# A helical minibinder against the flagellar chaperone FliS

The target is FliS, a bacterial flagellar secretion chaperone: MVNAAYAVNAYTQTKVTTAYNPVDLIIMLYDGATDFLEKAATAIKMKEVVVKIKYIDKTMAIIEELLKALNFEVGGEIALNLQNLYLHMMRELVLANAKNDINKINHVISLLRNLREAWVQIRNQV

The starting binder has 94 residues: SKHMKEALKEVAKDADPEDIKELEELLKKAEENPEFATKFLLKLTILMIKGSLIAYNADKESKEEVERKLKEFRKDVKQAIKELKEILEKIESQ

Folding the sequences together gives this model.
Amino acid sequence: MVNAAYAVNAYTQTKVTTAYNPVDLIIMLYDGATDFLEKAATAIKMKEVVVKIKYIDKTMAIIEELLKALNFEVGGEIALNLQNLYLHMMRELVLANAKNDINKINHVISLLRNLREAWVQIRNQV
Amino acid sequence: SKHMKEALKEVAKDADPEDIKELEELLKKAEENPEFATKFLLKLTILMIKGSLIAYNADKESKEEVERKLKEFRKDVKQAIKELKEILEKIESQ
Repeated sequence: MVNAAYAVNAYTQTKVTTAYNPVDLIIMLYDGATDFLEKAATAIKMKEVVVKIKYIDKTMAIIEELLKALNFEVGGEIALNLQNLYLHMMRELVLANAKNDINKINHVISLLRNLREAWVQIRNQV
Repeated sequence: SKHMKEALKEVAKDADPEDIKELEELLKKAEENPEFATKFLLKLTILMIKGSLIAYNADKESKEEVERKLKEFRKDVKQAIKELKEILEKIESQ
């Protein structure tokens, strides 16, 4: 496949010397988003409206950074798939916030955890 | 959709023929049900990521190592199909 590196290239833009593995940064963002969503779900249970909004907003900001980082010219179909999944997550979180819907929060957490596992496998092989 | 059909083509390059047929049937179900479509897209994306890594490393690895990774990929495709069928069954029983 001419585009064999699409998964790595979906986020890899660094061409200068760096100590960071770009995949590690993606995993850290996914972990941060998951942590914030767990706190938002807890805030819904505790009826802490301001705390819920805070952590949903923090999650939305992380997903926006993941969207901005996508490289469609070298990331190909994987970058498009990720874009669609991130936009879906954002729509679900808007609804979860409006309706206090913990099931939608847990749905987004599940999507992030499944994608995270794939990035971990890439990290272990690159 | 056209996007999911293109994603399926990428997975199909390395999958067993019977699994390709099953994925095509699941794609039709995904086109009918947005909740299932999200799950289908997630599984396809994960498979595409894994498959692209095999191709990326192929010229750096022995023929035996590449074949081993392709066997694992085909196993991952079968597992994804199994999980998607379970998800679809739960959705359709609601």

The site is a largely helical surface of FliS. One side runs from Glu77 to His88 and the other from His107 to Gln125, with the target's N-terminus nearby. The binder lays its helix 3 along this surface, from Thr38 to Tyr56, while helix 1 touches the edge.

All structures here are computed, and every gain or loss in binding is a prediction that no experiment has checked. Each mutant is made from the best design so far, called the current lead, and is compared with it.

## Helix 3 beside the target's N-terminus

Changing binder serine 52 to leucine gives a predicted loss. The serine rests against target Ala4, whereas the leucine mutant has no reliably modelled binding position. Leucine is larger and lacks the hydroxyl, so crowding is a plausible cause, though there are no dependable new contacts to confirm it.

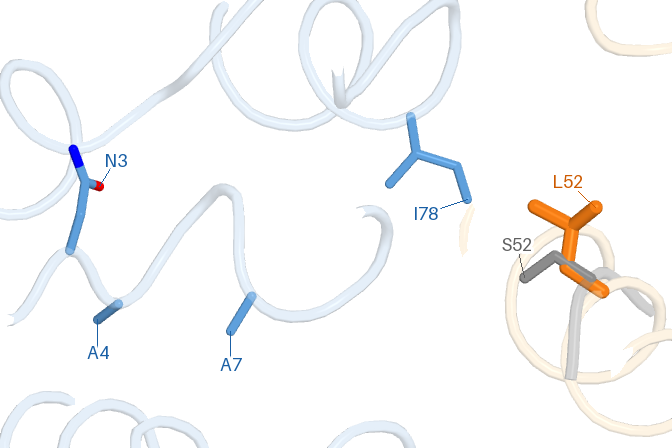
Serine 52 to leucine near target Ala4, Ala7 and Ile78, with the old side chain gray, the new one orange and target residues blue. Dashes in these pictures mark polar contacts in a single prediction; only those that persist from model to model count as bonds in the text.

Serine 52 to methionine also ranks worse. Again, a small residue touching target Ala4 gives way to an uncertain complex. Methionine is unbranched and flexible, which suggests that the difficulty goes beyond leucine's particular shape.

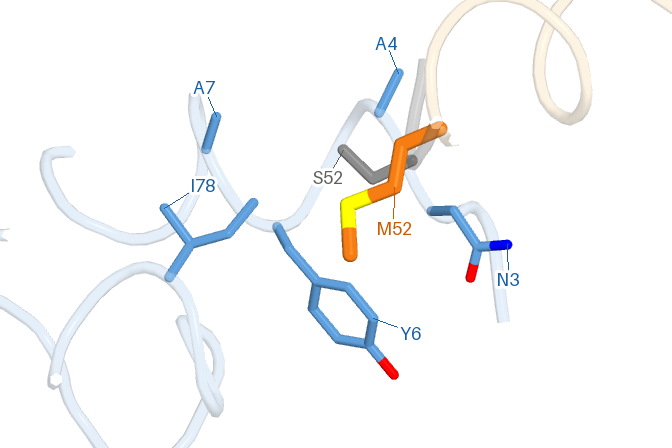
Serine 52 to methionine, with target Ala4, Tyr6, Ala7 and Ile78.

Binder tyrosine 56 to isoleucine scores level with the current lead and is not kept. One turn beyond Ser52, the tyrosine lies against target Ala5, while the isoleucine meets Tyr6 instead. One nonpolar contact replaces another, so the aromatic ring appears dispensable.

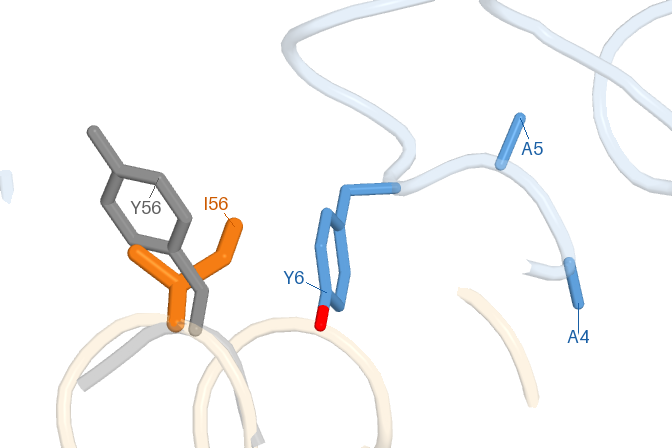
Tyrosine 56 to isoleucine beside target Ala4, Ala5 and Tyr6.

## Helix 1 and the length of helix 3

The mutant combining binder histidine 3 to phenylalanine with leucine 42 to glycine is disfavored by the calculation. His3, on helix 1, hydrogen-bonds to target Glu77 and Asn81 and touches Leu80. Leu42, on helix 3, sits among target Leu85, Leu111, Asn114 and Leu115.

The mutant cannot be placed with confidence. Phenylalanine cannot make those hydrogen bonds, and glycine both removes a hydrophobic side chain and tends to destabilize helices. Either change could be responsible.

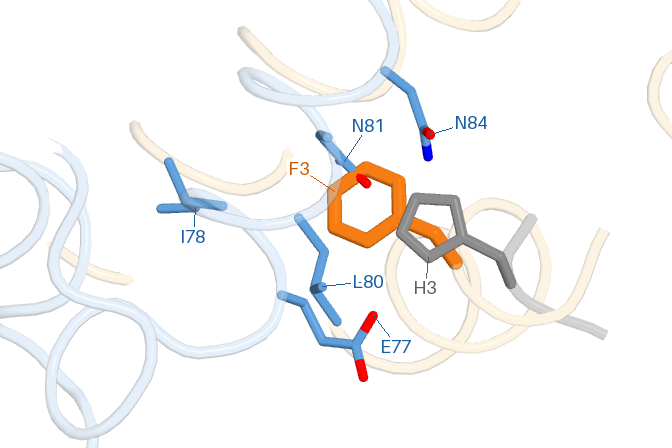
Histidine 3 to phenylalanine, with the mutant laid onto the earlier design's pose near target Glu77, Leu80 and Asn81.

Binder isoleucine 20 to valine, together with threonine 38 to isoleucine, ranks better and becomes the current lead. Position 20, on helix 2, has no lasting contact with FliS in either form. Thr38 touches target His88, and Ile38 keeps that contact while also reaching Leu111. Binder Thr45 gains a contact with target Leu82 as well.

Isoleucine keeps threonine's branching near the backbone but offers more hydrocarbon, which suits a leucine neighbor. That is an attractive explanation, although a contribution from Val20 cannot be excluded.

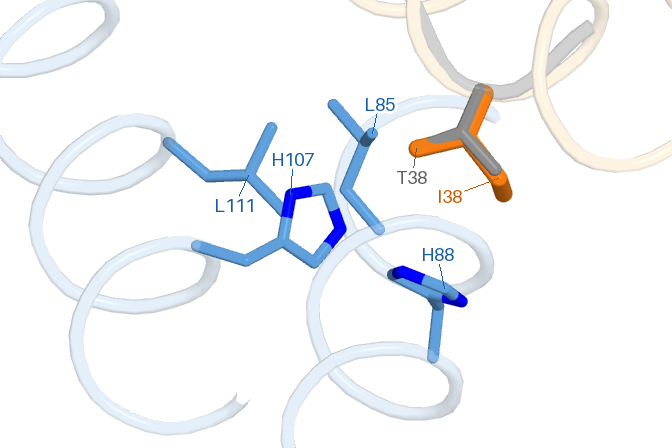
Threonine 38 to isoleucine among target Leu85, His88, His107 and Leu111.

Pairing binder isoleucine 38 to lysine with serine 52 to phenylalanine brings a large predicted loss. In the current lead, Ile38 lies against target His88 and Leu111, while Ser52 now touches Tyr6 and hydrogen-bonds to the backbone of Ala7.

No trustworthy complex emerges for the mutant. Lysine brings a charge to a largely nonpolar contact, and phenylalanine replaces a hydroxyl with a bulky ring. The ring fits the earlier trouble at position 52, but the two effects cannot be separated.

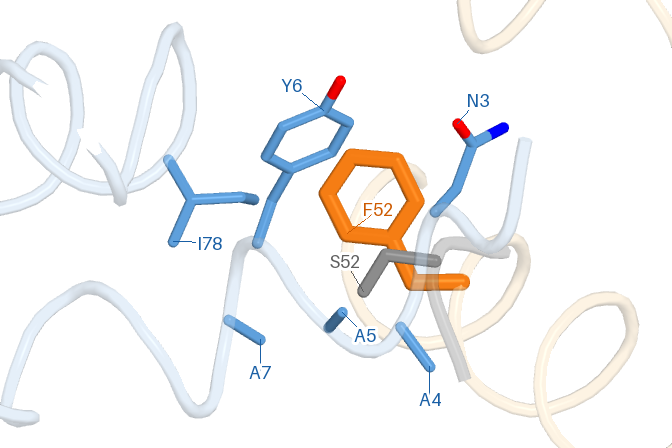
Serine 52 to phenylalanine beside target Asn3 through Ala7 and Ile78.

Binder glutamate 6 to glutamine, combined with leucine 42 to tyrosine, scores far below the current lead. Glu6, on helix 1, lies against target Glu77, and Leu42 contacts Leu111, Asn114 and Leu115. The mutant's placement is uncertain. Removing a negative charge beside Glu77 would seem harmless, so suspicion falls on fitting a large, hydroxyl-bearing ring among the target's leucines. This remains an inference.

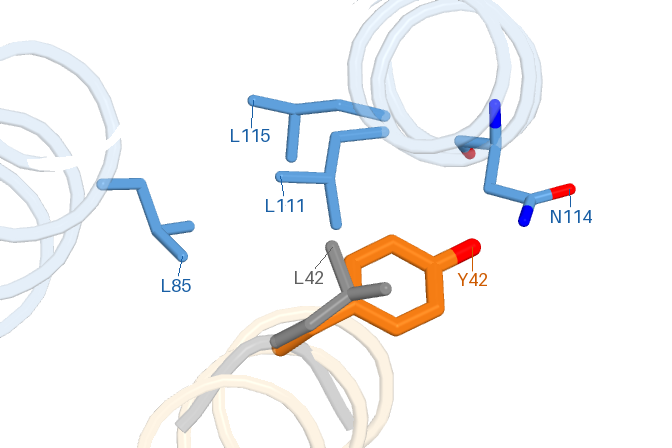
Leucine 42 to tyrosine among target Leu85, Leu111, Asn114 and Leu115.

On its own, binder glutamate 6 to arginine leaves the ranking about where it was, so Glu6 stays. Arginine keeps the contact with target Glu77 and turns a like-charge pairing into a salt bridge. The contacts do not explain why this brings no benefit, though salt bridges exposed to water often contribute little. Tolerance of a full charge reversal also makes glutamine a less likely cause of the previous loss.

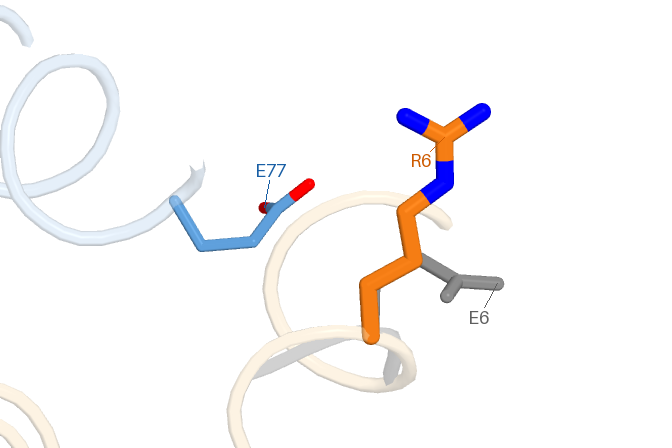
Glutamate 6 to arginine beside target Glu77.

With binder threonine 45 changed to isoleucine, the design is inferior by the score. Thr45, in the middle of helix 3, hydrogen-bonds to target Asn81 and nestles against Leu82 and Leu85. The isoleucine mutant has no dependable binding position.

Threonine probably suits this mixed environment because it offers a hydroxyl to the amide and a methyl to the leucines. The same substitution is part of a predicted gain at position 38, but there the threonine has no hydrogen bond with FliS to lose.

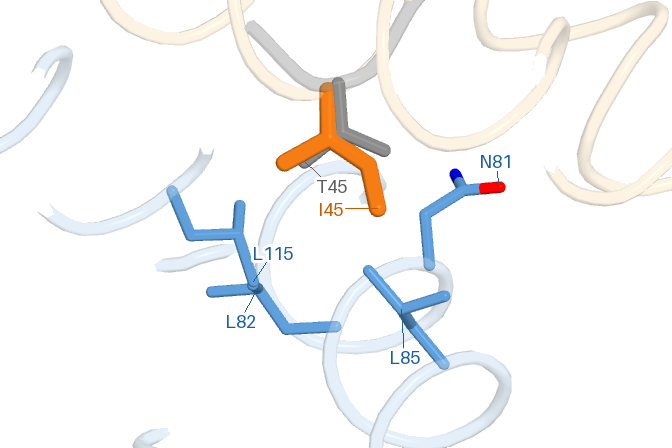
Threonine 45 to isoleucine among target Asn81, Leu82, Leu85 and Leu115.

Binder tyrosine 56 to arginine yields neither a clear predicted gain nor a loss, and the current lead stands. The tyrosine's contact, here with target Tyr6, disappears, and arginine finds no stable partner. Elsewhere, binder Lys50 comes to rest on target Gln121. Since isoleucine is tolerated too, position 56 seems to contribute little.

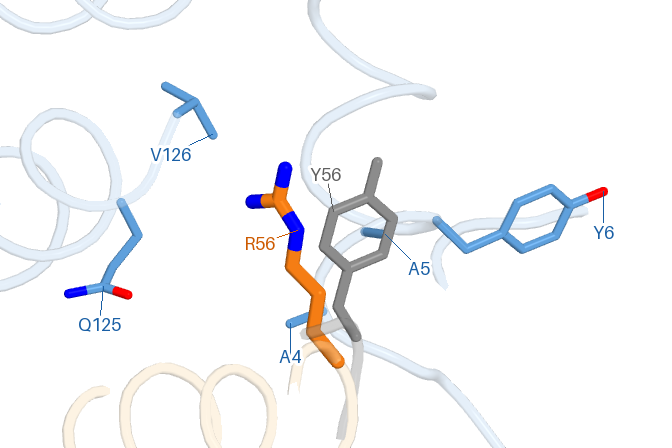
Tyrosine 56 to arginine, with target Ala4, Ala5, Tyr6, Gln125 and Val126.

The combination of binder leucine 42 to phenylalanine and tyrosine 56 to asparagine ranks far worse. The current lead has Leu42 against target Leu111, Asn114 and Leu115, and Tyr56 against Tyr6, but the mutant's arrangement is unresolved.

Because position 56 accepts very different side chains, phenylalanine is the likelier cause. Hydrophobicity alone may be insufficient at position 42, where leucine's size and shape could matter. Still, every replacement of Leu42 comes with a second change.

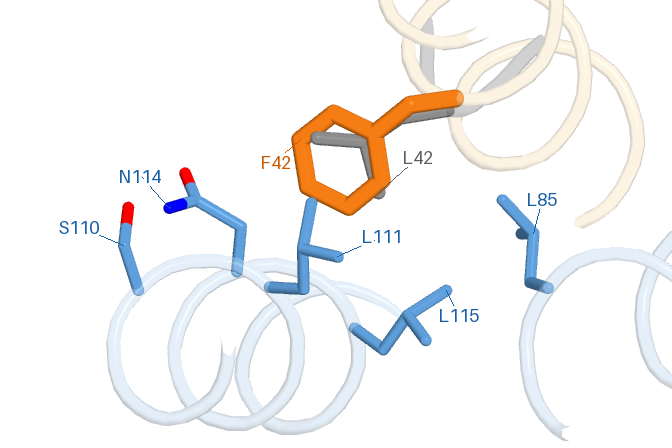
Leucine 42 to phenylalanine among target Leu85, Leu111, Asn114 and Leu115.

## Around target His88, His107 and Leu111

Binder lysine 39 to glutamine, along with glutamate 61 to aspartate, is favored by the calculation, and both changes enter the current lead. Lys39, on helix 3, only grazes target His107, while Gln39 brushes both His107 and Leu111. Position 61 lies in a loop and stays clear of sustained contact either way.

Farther along helix 3, binder Ile49 gains target Trp119 and Lys50 gains Gln121. The helix may be settling a little differently, but the contacts do not show which change is responsible.

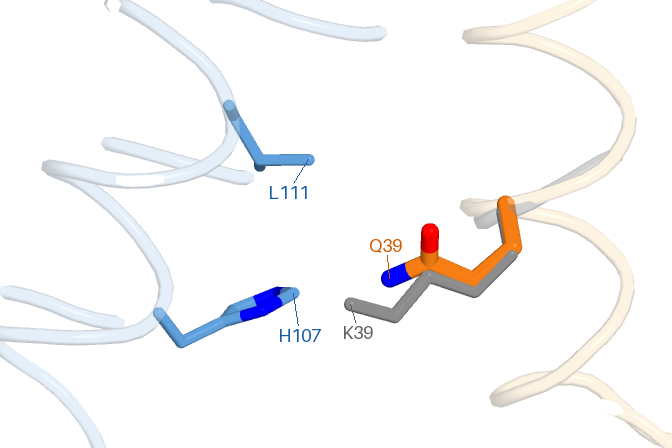
Lysine 39 to glutamine near target His107 and Leu111.

A mutant with binder histidine 3 changed to lysine and isoleucine 38 to phenylalanine is strongly disfavored. By now His3 only rests on target Leu80, while Ile38 still meets His88 and Leu111. The calculation finds no convincing placement for the mutant. A rigid ring may fit poorly where isoleucine sits, or lysine may be unwelcome beside Leu80, and this pair cannot distinguish the two.

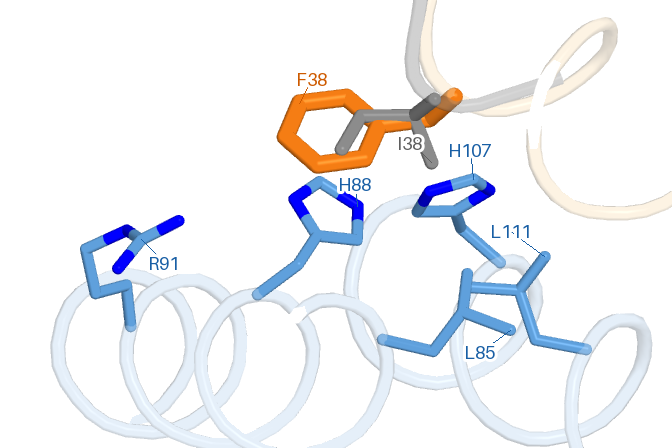
Isoleucine 38 to phenylalanine near target Leu85, His88, Arg91 and Leu111.

## Between the target's helices and out toward Gln125

Binder serine 52 to isoleucine scores below the current lead. The serine now makes only glancing contact with target Ala7 and Ile122, whereas isoleucine presses against Ile78. Meanwhile, binder Thr45 loses target Leu85, Ile49 loses Trp119, and Lys50 loses Gln121.

The larger side chain seems to make its own contact at the expense of the rest of the helix. That reading fits the losses with leucine, methionine and the phenylalanine-containing pair, and suggests that serine's value lies in being small.

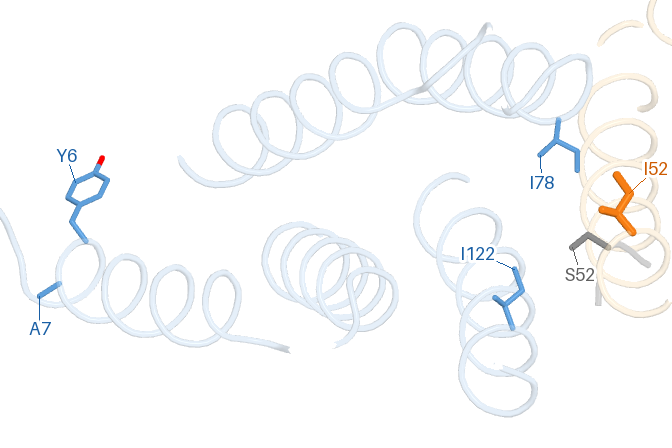
Serine 52 to isoleucine among target Tyr6, Ala7, Ile78 and Ile122.

Changing binder isoleucine 46 to valine produces a large predicted gain, and this mutant takes over as the current lead. Both residues, on helix 3, contact target Asn114, Leu115 and Ala118. With valine, binder Lys43 also hydrogen-bonds to target Asn114, and Ala55 touches Met1.

Valine is one carbon smaller yet keeps the same partners. It may let the helices sit more comfortably together, bringing neighboring side chains within reach of FliS.

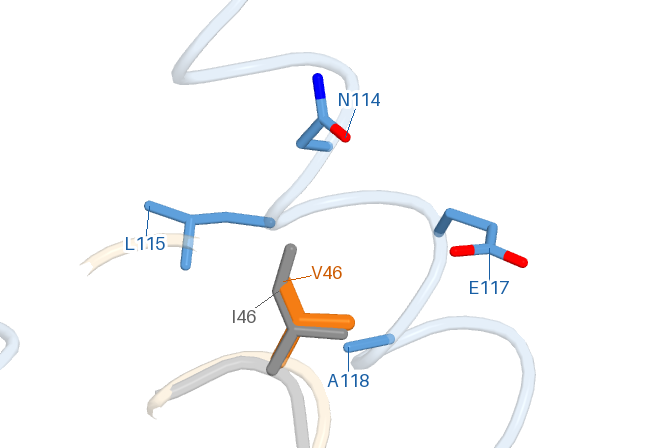
Isoleucine 46 to valine against target Asn114, Leu115, Glu117 and Ala118.

Binder lysine 69 to threonine is far superior by the score and is kept. Position 69, on helix 4, has only a faint contact with target Gln125 before and after. The differences appear elsewhere: binder Arg68 hydrogen-bonds to target Gln125, Asp59 hydrogen-bonds to Asn3, and Ala55 leaves Met1. Removing a long, charged side chain may help its neighbors settle, but position 69's own contact does not explain so large an effect.

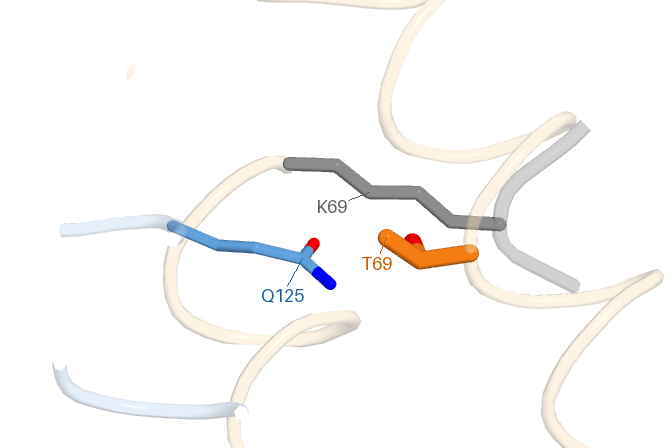
Lysine 69 to threonine beside target Gln125.

## The resulting complex

The best design overall is the threonine 69 mutant: SKHMKEALKEVAKDADPEDVKELEELLKKAEENPEFAIQFLLKLTVLMIKGSLIAYNADKDSKEEVERTLKEFRKDVKQAIKELKEILEKIESQ

It carries Val20, Ile38, Gln39, Val46, Asp61 and Thr69. It ranks far better than the start, and its interface is modelled with confidence.

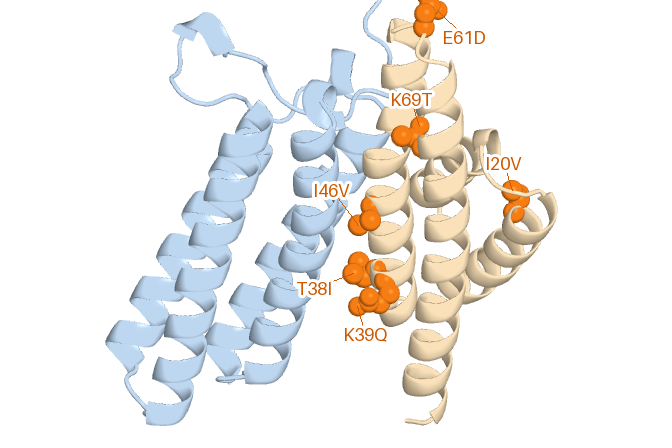
The whole final complex, with the target pale blue, the binder pale orange and side chains that differ from the start as orange spheres.

## What FliS wants from a binder

The predictions favor a helix presenting moderately sized aliphatic side chains. Binder Ile38, Leu41, Leu42 and Val46 cover the patch formed by target Leu85, His88, Leu111, Leu115 and Ala118. Met48, Ile49 and Leu53 extend the nonpolar face across target Ile78, Trp119 and Ile122, although these three and Leu41 are never varied.

Within that face, the calculations prefer threonine at 45, paired with target Asn81, valine over isoleucine at 46, and a small serine at 52. At the edges, binder Lys43, Lys50, Asp59 and Arg68 make modelled polar links to target Asn114, Glu117, Asn3 and Gln125, respectively. Threonine is preferred to lysine at 69, while positions 6 and 56 appear permissive.

The predictions argue against adding bulk at 52 or giving up the hydroxyl at 45. With less certainty, because the changes come in pairs, they also discourage aromatic rings at 38 and 42, lysine at 38, glycine at 42, and phenylalanine or lysine at 3.